# Redesigning an antibody Fv against a Hymenobacter DUF3630 protein

The target was a DUF3630 family protein from Hymenobacter.

Target sequence: MQIDFIEPWAAVGGEQASIEEELRRELSSDNALYGINLRALGRRVDCDDVLFETLSENVNFRLALVHLTWSGMAELRLWPSTKLFANTEEFVTQMLMDAQGYNS

Starting Fv, numbered sequentially along each of its VH and VL chains: VH: EVQLQQSGVELVRAGSSVKMSCKASGYSLTDAGMNWVKQRPGQGLEWIGYNVPSYDFIAYNEKFKGKTTLTVDKSSSTAYMQLRSLTSEDSAVYFCARFDFMSPSSGDKYWGQGTTLTVSS VL: DIQMTQIPSSLSASLGDRVSISCRASQDIDFKVNWYQQKPDGTIKLLIYFTDHLQSGVPSRFSGSGSGTDYSLTISNLEQEDIATYFCQQYNSLPRTFGGGTKLEIK

In silico complex, binder last:
């Protein structure tokens, strides 16, 4: 899957593995993403929002936006904060909203 | 630990330009962004913009576009902010603040001591 | 721009008190709120990030809460060193915006 990221979003590079490992640490068994095979695609460069793609066909979403805390441990309650997208077009809408203050 | 040291007090005439610096010292294990913030006397804080050198990314608050240029010298770990066409409205304390990515904090963890700019007519 | 309405603008309290500071955003900011402390000498430090996560080295008497548009900072067992101005900041959308500040004084 390829997304043409625009500021403040950028494709992940060498940090991909660290980001994916931190997600695994932060997810509790109560989180909707627990146990789902996810790959980091992009991140906001102004905060710790990360976009993941699901590698599983058994779920009803293709992309997940997660705000990582980098606590290094399982988060409780509402964290990590998660927003799910059925397809890239839904995420692109979010990305354009995030970019509005920069490109206007 | 990272420390930010800002350049000293600036007293300048209206209409001129000023370039202030923010030097990072200490040890950092993470990528970072450098924010710049304005505080006028008796006023709150106002975000000017930020520079993320590892992504070649610079963003400005629309209010400061045209007024401000943010740059970084990677070799000296120094960020710069230039203000041009100065007026009395630019008299303020200016802070740099460092945001570390992939670290326990989504806020600006390290702040410089501030640079006081006074613009005289 | 997202407006952050912070109340009260000033606050006078006694040692040992529990105080709360409120920030309301003009739209949903998805928990993306930081809280900063500015000491009388002008130095600023991060207290709370991402609504309720305590920054390393900050006393546990500081806590944050909120969701949607409504957020708060609570200081319990107020101490002399807590004399400062407190600012909320949203980072959900650019430009990043701060609340107007709350100046805390000890009677």
């Amino acid at each position: 899957m390829q997304i043409d990221f625009i500021e403040p979003w950028a494709a992940v590079g060498g940090e991909q593995a660290s980001i994916e490992e931190e997600l695994r640490r932060e997810l509790s068994s109560d989180n909707a993403l627990y146990g789902i095979n996810l790959r980091a695609l992009g991140r906001r460069v102004d905060c710790d929002d990360v976009l993941f793609e699901t590698l599983s066909e058994n779920v009803n979403f293709r992309l997940a936006l997660v705000h990582l805390t980098w606590s290094g441990m399982a988060e409780l309650r509402l964290w990590p904060s998660t927003k799910l997208f059925a397809n890239t077009e839904e995420f692109v809408t979010q990305m354009l909203m995030d970019a509005q203050g920069y490109n206007s | 630990e990272v420390q930010l040291q800002q350049s000293g007090v600036e007293l300048v005439r209206a209409g001129s330009s000023v370039k202030m610096s923010c030097k990072a010292s200490g040890y950092s294990l993470t990528d970072a962004g450098m924010n710049w913030v304005k505080q006028r006397p008796g006023q709150g804080l106002e975000w000017i913009g930020y520079n993320v050198p590892s992504y070649d990314f610079i963003a400005y608050n629309e209010k400061f576009k045209g007024k401000t240029t943010l740059t970084v010298d990677k070799s000296s770990s120094t960020a710069y902010m230039q203000l041009r066409s100065l007026t009395s409205e630019d008299s303020a304390v200016y802070f740099c603040a460092r945001f570390d990515f992939m670290s326990p904090s989504s806020g600006d963890k390290y702040w410089g001591q501030g640079t006081t700019l006074t613009v005289s007519s | 721009d997202i407006q952050m309405t912070q109340i009260p603008s000033s606050l006078s309290a006694s040692l040992g008190d529990r105080v709360s500071i409120s920030c309301r955003a003009s739209q949903d900011i998805d928990f993306k709120v930081n809280w900063y402390q500015q000491k009388p000498d002008g130095t600023i430090k991060l207290l709370i990030y991402f609504t309720d996560h305590l920054q390393s080295g900050v006393p546990s008497r500081f806590s944050g809460s909120g969701s949607g548009t409504d957020y708060s900072l609570t200081i319990s067992n107020l101490e002399q060193e807590d004399i400062a101005t407190y600012f909320c900041q949203q980072y959900n959308s650019l430009p990043r915006t701060f609340g107007g500040g709350t100046k805390l004084e000890i009677k």

Every structure and every effect on binding below was computed from a model's assessment of the interface, and none was measured.

## Design 1: VH Tyr50→Arg

VH Tyr50→Arg, in CDR-H2, was predicted to impair binding severely. The tyrosine had rested against target Asp46 and hydrogen-bonded to that residue's backbone and to target Tyr102. With arginine, the complex could not be modelled reliably, so the new contacts were unknown. A flexible, charged chain may have been a poor substitute for a ring that combined packing with hydrogen bonding. The starting Fv remained the incumbent, the best design so far.

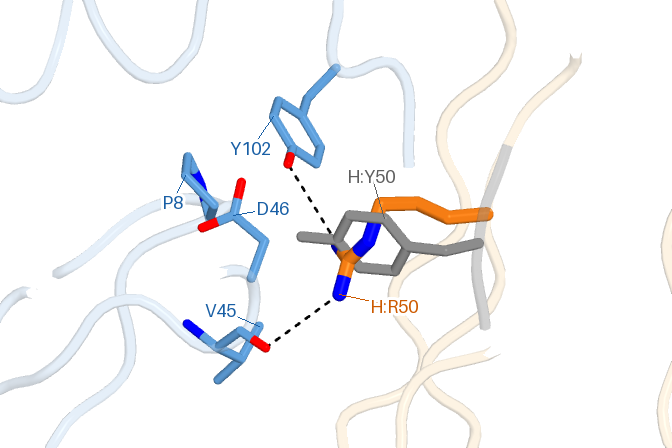
VH Tyr50→Arg near target Pro8, Val45, Asp46 and Tyr102, with the old side chain gray, the new one orange and target residues blue. Here and below, any dashes link polar atoms that lie close in one sampled model; the text follows the consensus of the predictions, so the two can differ.

## Design 2: VH Phe99→Thr

With VH Phe99→Thr in CDR-H3, the design ranked worse than the incumbent and was dropped. Phenylalanine had lain against target Asp46, whereas threonine made no lasting contact. Although VH Ser103 gained a hydrogen bond to target Asp48, VH Phe101 lost its packing against target Val45, and VH Pro104 left target Trp70. The smaller side chain may have supported the loop less well.

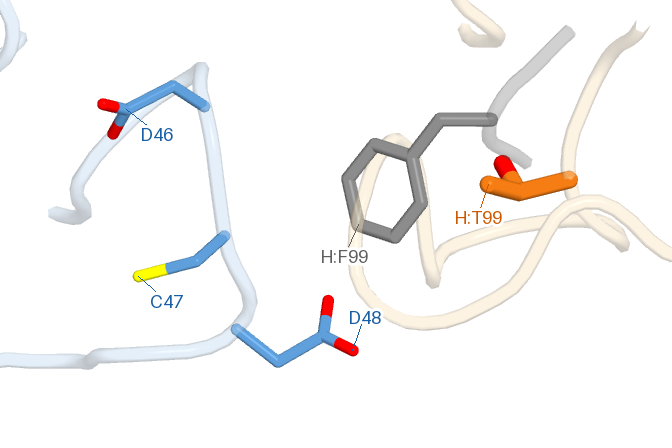
VH Phe99→Thr beside target Asp46, Cys47 and Asp48.

## Design 3: VL Phe50→His

VL Phe50→His, in CDR-L2, was predicted to improve binding, and this design became the incumbent. Phenylalanine had touched target His67, Thr69 and Trp79; histidine kept only His67 and Trp79. VH Met102 also lost contact with target Trp70. These losses did not explain the gain, though a smaller, more polar ring may have suited the neighboring target rings better.

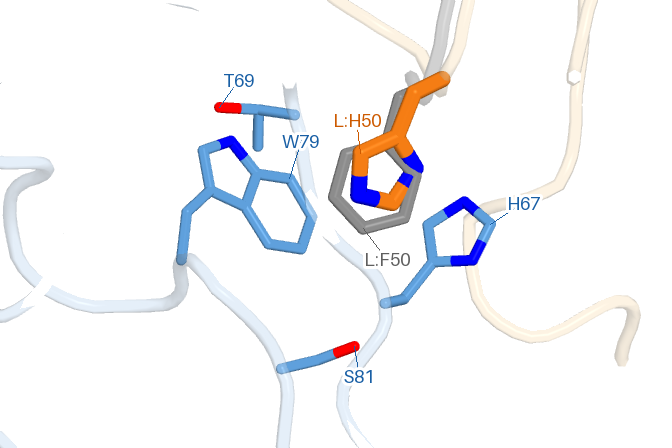
VL Phe50→His among target His67, Thr69, Trp79 and Ser81.

## Design 4: VL Leu94→Tyr

The CDR-L3 mutation VL Leu94→Tyr scored above the incumbent and was carried forward alongside VL His50. Both leucine and tyrosine sat against target Gly101 and Tyr102. Since the partners were unchanged, the benefit may have come from fit: a flat ring can cover the exposed backbone at a glycine and pair with another aromatic side chain.

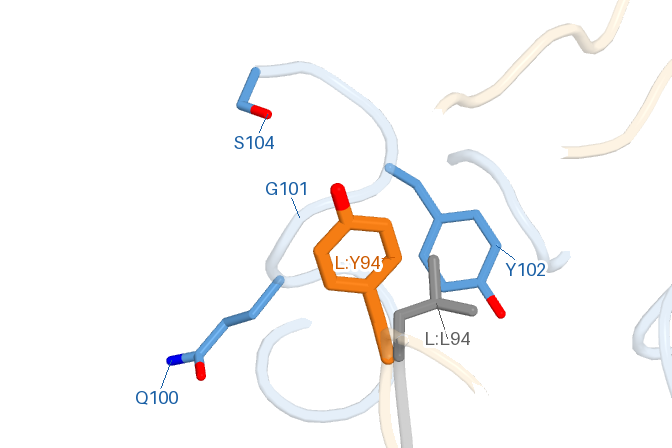
VL Leu94→Tyr with target Gln100, Gly101, Tyr102 and Ser104.

## Design 5: VL Tyr49→Met

In the framework, VL Tyr49→Met was predicted to diminish binding sharply and was discarded. Tyrosine had hydrogen-bonded to the backbone of target Thr69, while methionine only grazed target Asp48 and Thr69. Contact between VH Lys65 and target Ser104 also disappeared. Losing the hydroxyl and the rigid ring that positioned it was a plausible cause, a reminder that framework residues can take part in an interface.

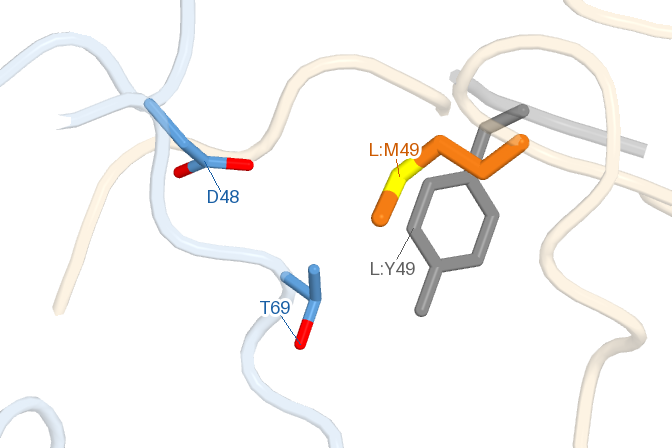
VL Tyr49→Met near target Asp48 and Thr69.

## Design 6: VH Asp100→Glu

VH Asp100→Glu, in CDR-H3, scored below the incumbent, so aspartate stayed. Neither acid consistently touched the target. Contacts shifted elsewhere, however: VH Tyr50 lost a hydrogen bond to target Glu7 and its packing against Tyr102, while gaining a bond to the target's Val45 backbone. The effect was probably indirect, perhaps because the longer side chain altered the loop's shape.

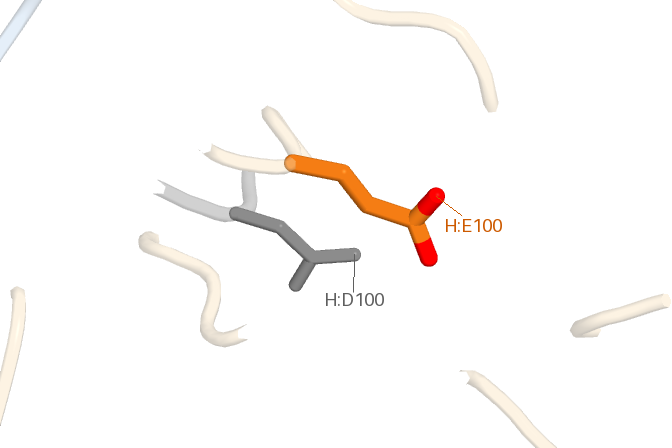
VH Asp100→Glu, with no target residue near enough to be drawn.

## Design 7: VH Phe99→Arg

VH Phe99→Arg left predicted binding about the same, and the incumbent stood. In place of phenylalanine's contact with target Asp46, arginine formed a salt bridge with target Asp48, hydrogen-bonded to the backbone of Val45 and Cys47, and lay against Cys47. It also brought its positive charge close to target Arg43, and VH Tyr50 lost its contacts with target Glu7 and Tyr102. Repulsion and those losses may have offset the new polar interactions.

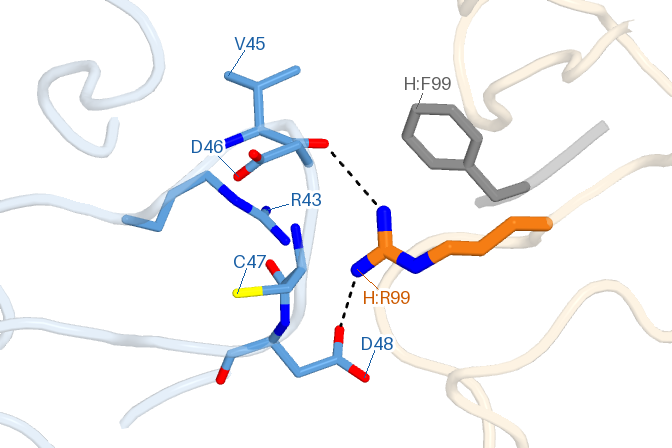
VH Phe99→Arg with target Arg43, Val45, Asp46, Cys47 and Asp48.

## Design 8: VH Tyr55→Asn, VH Pro104→Phe, VL Phe31→Tyr

Together, VH Tyr55→Asn, VH Pro104→Phe and VL Phe31→Tyr ranked far worse, and none was kept. In CDR-H2, VH Tyr55 had touched target Ala10 and Val45 and hydrogen-bonded to Glu15. VH Pro104 in CDR-H3 had met target Trp70, and VL Phe31 in CDR-L1 had covered target Leu78 and Trp79. With all these patches altered, no dependable arrangement of the complex emerged, and no single mutation could be blamed.

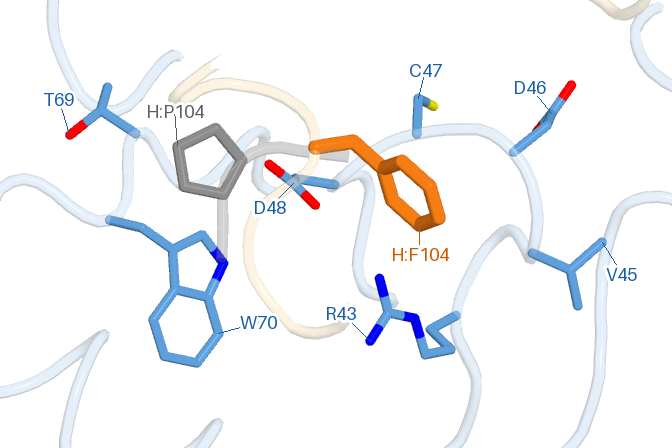
VH Pro104→Phe with target residues including Asp48, Thr69 and Trp70.

## Design 9: VH Phe57→Tyr, VH Pro104→Gly, VL Tyr91→His

The combination of VH Phe57→Tyr, VH Pro104→Gly and VL Tyr91→His scored about level with the incumbent and was not adopted. In CDR-H2, VH Tyr57 preserved the packing against target Glu7 through Ala10 and Val45, and added hydrogen bonds to the backbone of Glu7 and Trp9. VH Gly104 only brushed target Asp48 and Trp70, giving up proline's firmer contact with Trp70. In CDR-L3, VL His91 retained target Cys47 but lost both packing and hydrogen bonding with His67. Gains and losses may have cancelled.

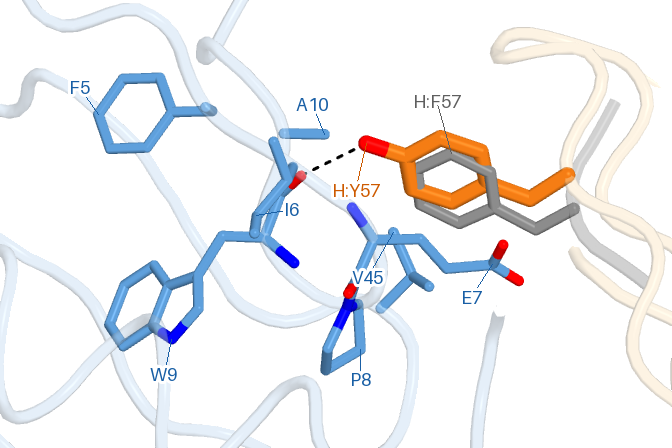
VH Phe57→Tyr along target Phe5 through Ala10 and Val45.

## Design 10: VL Phe31→His

A large drop in predicted binding followed VL Phe31→His, so phenylalanine was retained. It had spanned target Leu78 and Trp79, whereas histidine reached only Trp79. This patch probably favored a larger, nonpolar ring. The same exchange had helped at VL position 50, showing how much a substitution depended on its surroundings.

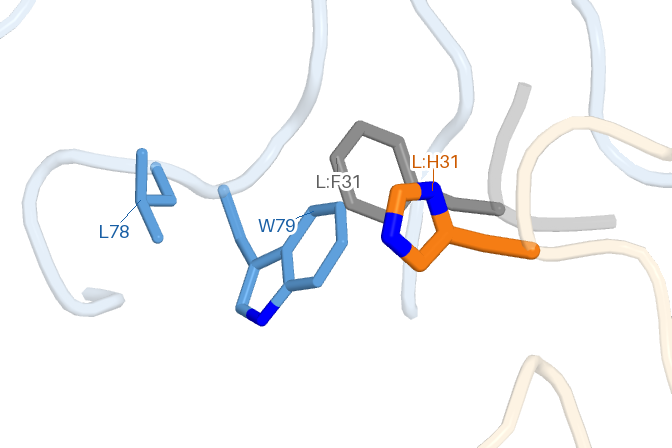
VL Phe31→His beside target Leu78 and Trp79.

## Design 11: VH Ile58→Tyr, VH Phe99→Asn, VH Phe101→Trp

VH Ile58→Tyr in CDR-H2, with VH Phe99→Asn and VH Phe101→Trp in CDR-H3, was predicted to impair binding, leaving the incumbent in place. VH Tyr58 lacked even isoleucine's faint contact with target Glu7 and Tyr102, and VH Asn99 gave up the packing against target Asp46. VH Phe101 had leaned on target Arg43 and Val45 and hydrogen-bonded through its backbone to Arg43, but tryptophan merely skimmed Arg43. Every mutated site lost contact, so any could have contributed.

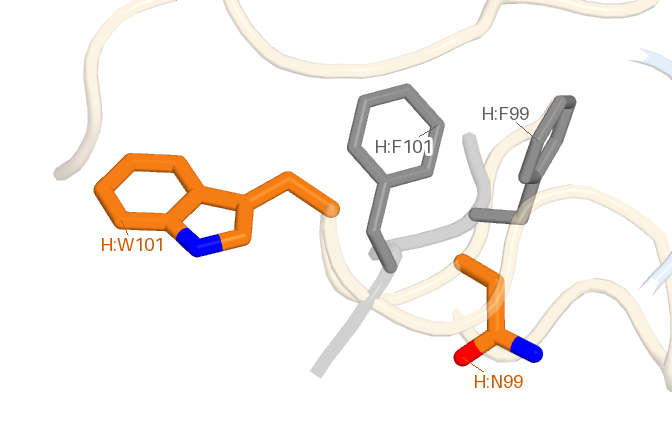
VH Phe101→Trp and VH Phe99→Asn, with the old binder overlaid on the new pose and no target residue near enough to be drawn.

## Design 12: VH Ser103→Tyr

VH Ser103→Tyr, in CDR-H3, ranked about even with the incumbent and was not carried forward. Serine had scarcely reached target Trp70, while tyrosine settled against it. VH Lys65 again lost contact with target Ser104. The added aromatic contact brought no clear predicted benefit.

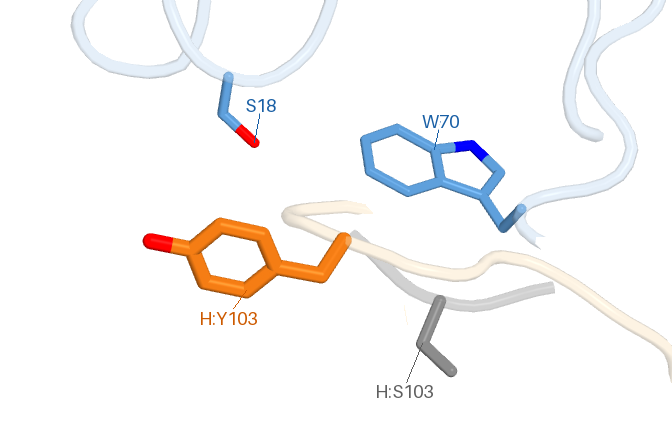
VH Ser103→Tyr near target Ser18 and Trp70.

## Design 13: VH Ser103→Phe

At the same position, VH Ser103→Phe scored far below the incumbent and was rejected. Phenylalanine lost even serine's light touch on target Trp70. VH Phe99 came away from target Asp46, and VL His50 shifted from target Trp79 to Thr69 and the Leu68 backbone. Serine and tyrosine both carry a hydroxyl, so this position may have needed some polarity, with a purely hydrophobic ring disturbing the loop and the wider fit.

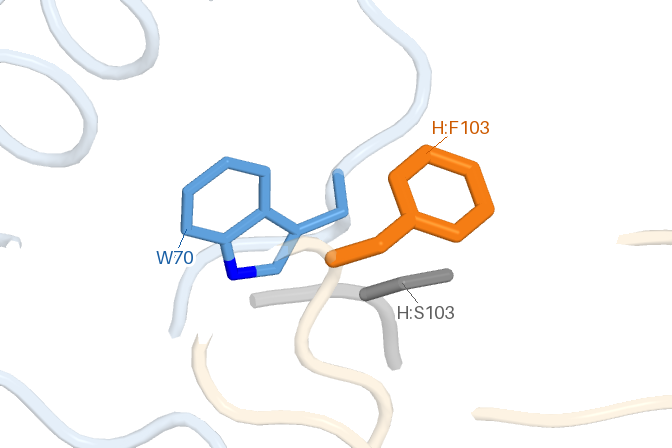
VH Ser103→Phe with target Trp70.

## Design 14: VH Phe99→Arg, VL His53→Leu, VL Gln55→His

VH Phe99→Arg, joined by VL His53→Leu and VL Gln55→His in CDR-L2, was predicted to boost binding, and all three entered the incumbent. Arginine again exchanged contact with target Asp46 for a salt bridge to Asp48 and hydrogen bonds to the Val45 and Cys47 backbone. This time it showed no close approach to target Arg43, which hydrogen-bonded to VH Tyr55. VL Leu53 kept histidine's packing against target Thr69 and Trp79 but lost its hydrogen bond to Glu75. Neither residue at VL position 55 made persistent contact.

Arginine alone had been neutral in design 7, so the gain seemed to need one or both VL mutations, acting independently or together with it.

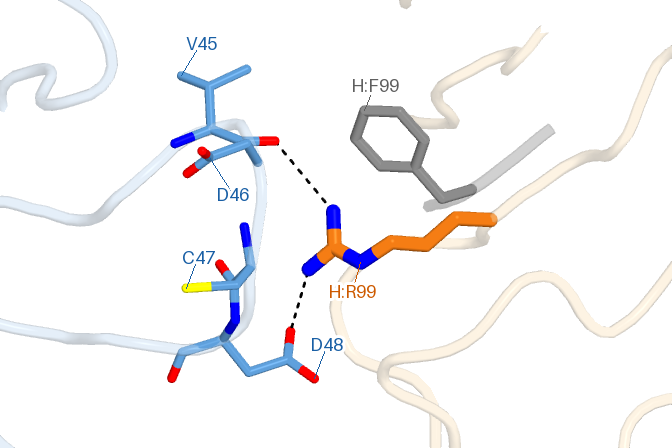
VH Phe99→Arg against target Val45, Asp46, Cys47 and Asp48.

## Design 15: VH Tyr50→Phe, VH Ser105→Leu, VL Leu53→Val

The design carrying VH Tyr50→Phe, VH Ser105→Leu and VL Leu53→Val ranked much worse than the new incumbent and was set aside. VH Phe50 still touched target Asp46 but, lacking a hydroxyl, lost the bond to the Val45 backbone. In CDR-H3, VH Leu105 pressed against target Asp46, whereas serine had grazed Asp48 and Thr69. The shorter VL Val53 reached target Thr69 but no longer Trp79. VH Arg99 also lost its hold on target Cys47. Each change could have been costly, but their effects could not be separated.

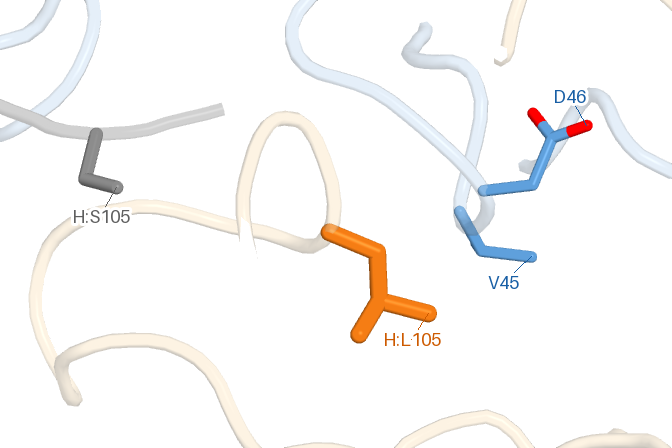
VH Ser105→Leu near target Val45 and Asp46, with the old binder overlaid on the new pose.

## Design 16: VH Tyr50→Val, VH Tyr55→Arg, VH Phe57→Leu

Within CDR-H2, VH Tyr50→Val, VH Tyr55→Arg and VH Phe57→Leu were predicted to diminish binding greatly, and the incumbent was unchanged. VH Val50 lost tyrosine's contacts with target Val45 and Asp46. VH Arg55 kept the packing against target Ala10 and Val45 and formed a salt bridge with Glu15, but placed a positive charge beside Arg43, formerly a hydrogen-bond partner. VH Leu57 held target Glu7 while losing Pro8, Val45 and Tyr102. Lost aromatic surface and charge repulsion probably outweighed the salt bridge.

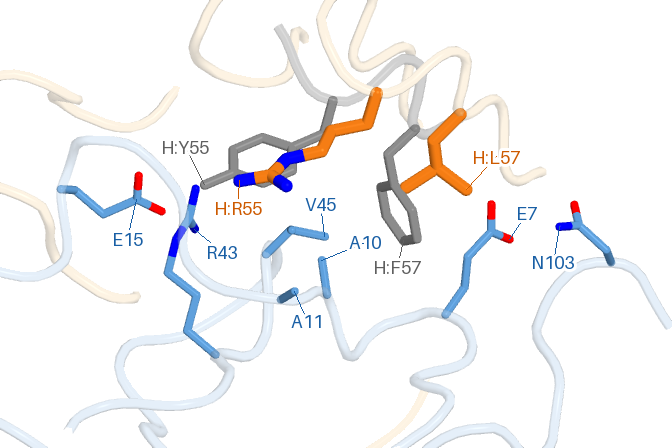
VH Tyr55→Arg and VH Phe57→Leu with target residues including Glu7, Ala10, Glu15, Arg43 and Val45.

## The final design

Design 14 was the best overall, ranking far better than the starting Fv with a confidently modelled interface. It carried VH Phe99→Arg, VL Phe50→His, VL His53→Leu, VL Gln55→His and VL Leu94→Tyr.

Final sequence: VH: EVQLQQSGVELVRAGSSVKMSCKASGYSLTDAGMNWVKQRPGQGLEWIGYNVPSYDFIAYNEKFKGKTTLTVDKSSSTAYMQLRSLTSEDSAVYFCARRDFMSPSSGDKYWGQGTTLTVSS VL: DIQMTQIPSSLSASLGDRVSISCRASQDIDFKVNWYQQKPDGTIKLLIYHTDLLHSGVPSRFSGSGSGTDYSLTISNLEQEDIATYFCQQYNSYPRTFGGGTKLEIK

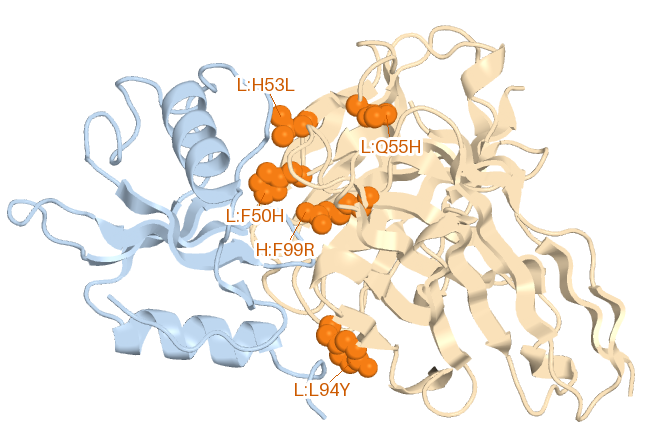
The whole final complex, with the target pale blue, the binder pale orange and side chains that differ from the start as orange spheres.

## What the predictions favored against this target

The modelled interface centered on the target loop from Val45 to Asp48. VH Tyr50, VH Arg99 and VL Arg96 hydrogen-bonded to its backbone, while VH Phe101 and VL Tyr91 packed alongside. At VH position 99, the predictions favored a large side chain able to reach this loop, either phenylalanine or arginine. Arginine came out ahead only in company with VL Leu53 and His55.

Around that center, the predictions favored rings matched to their neighbors. The best design kept aromatics at VH positions 50, 55 and 57, with tyrosine at VL position 94 against target Gly101 and Tyr102. Target Trp79 was best served by a nonpolar phenylalanine at VL position 31 and a more polar histidine at VL position 50, with leucine at VL position 53 long enough to reach it. Tyrosine at VL position 49 and aspartate at VH position 100 were also preferred to their replacements, although neither was among the final design's main contacts.

The changes to avoid were stripping the rings from CDR-H2, shrinking VH position 99, and placing phenylalanine at VH position 103, where serine or tyrosine was tolerated. Positive charge close to target Arg43 also appeared to call for caution. Added contacts alone did not ensure better predicted binding, since they often came with losses elsewhere in the interface.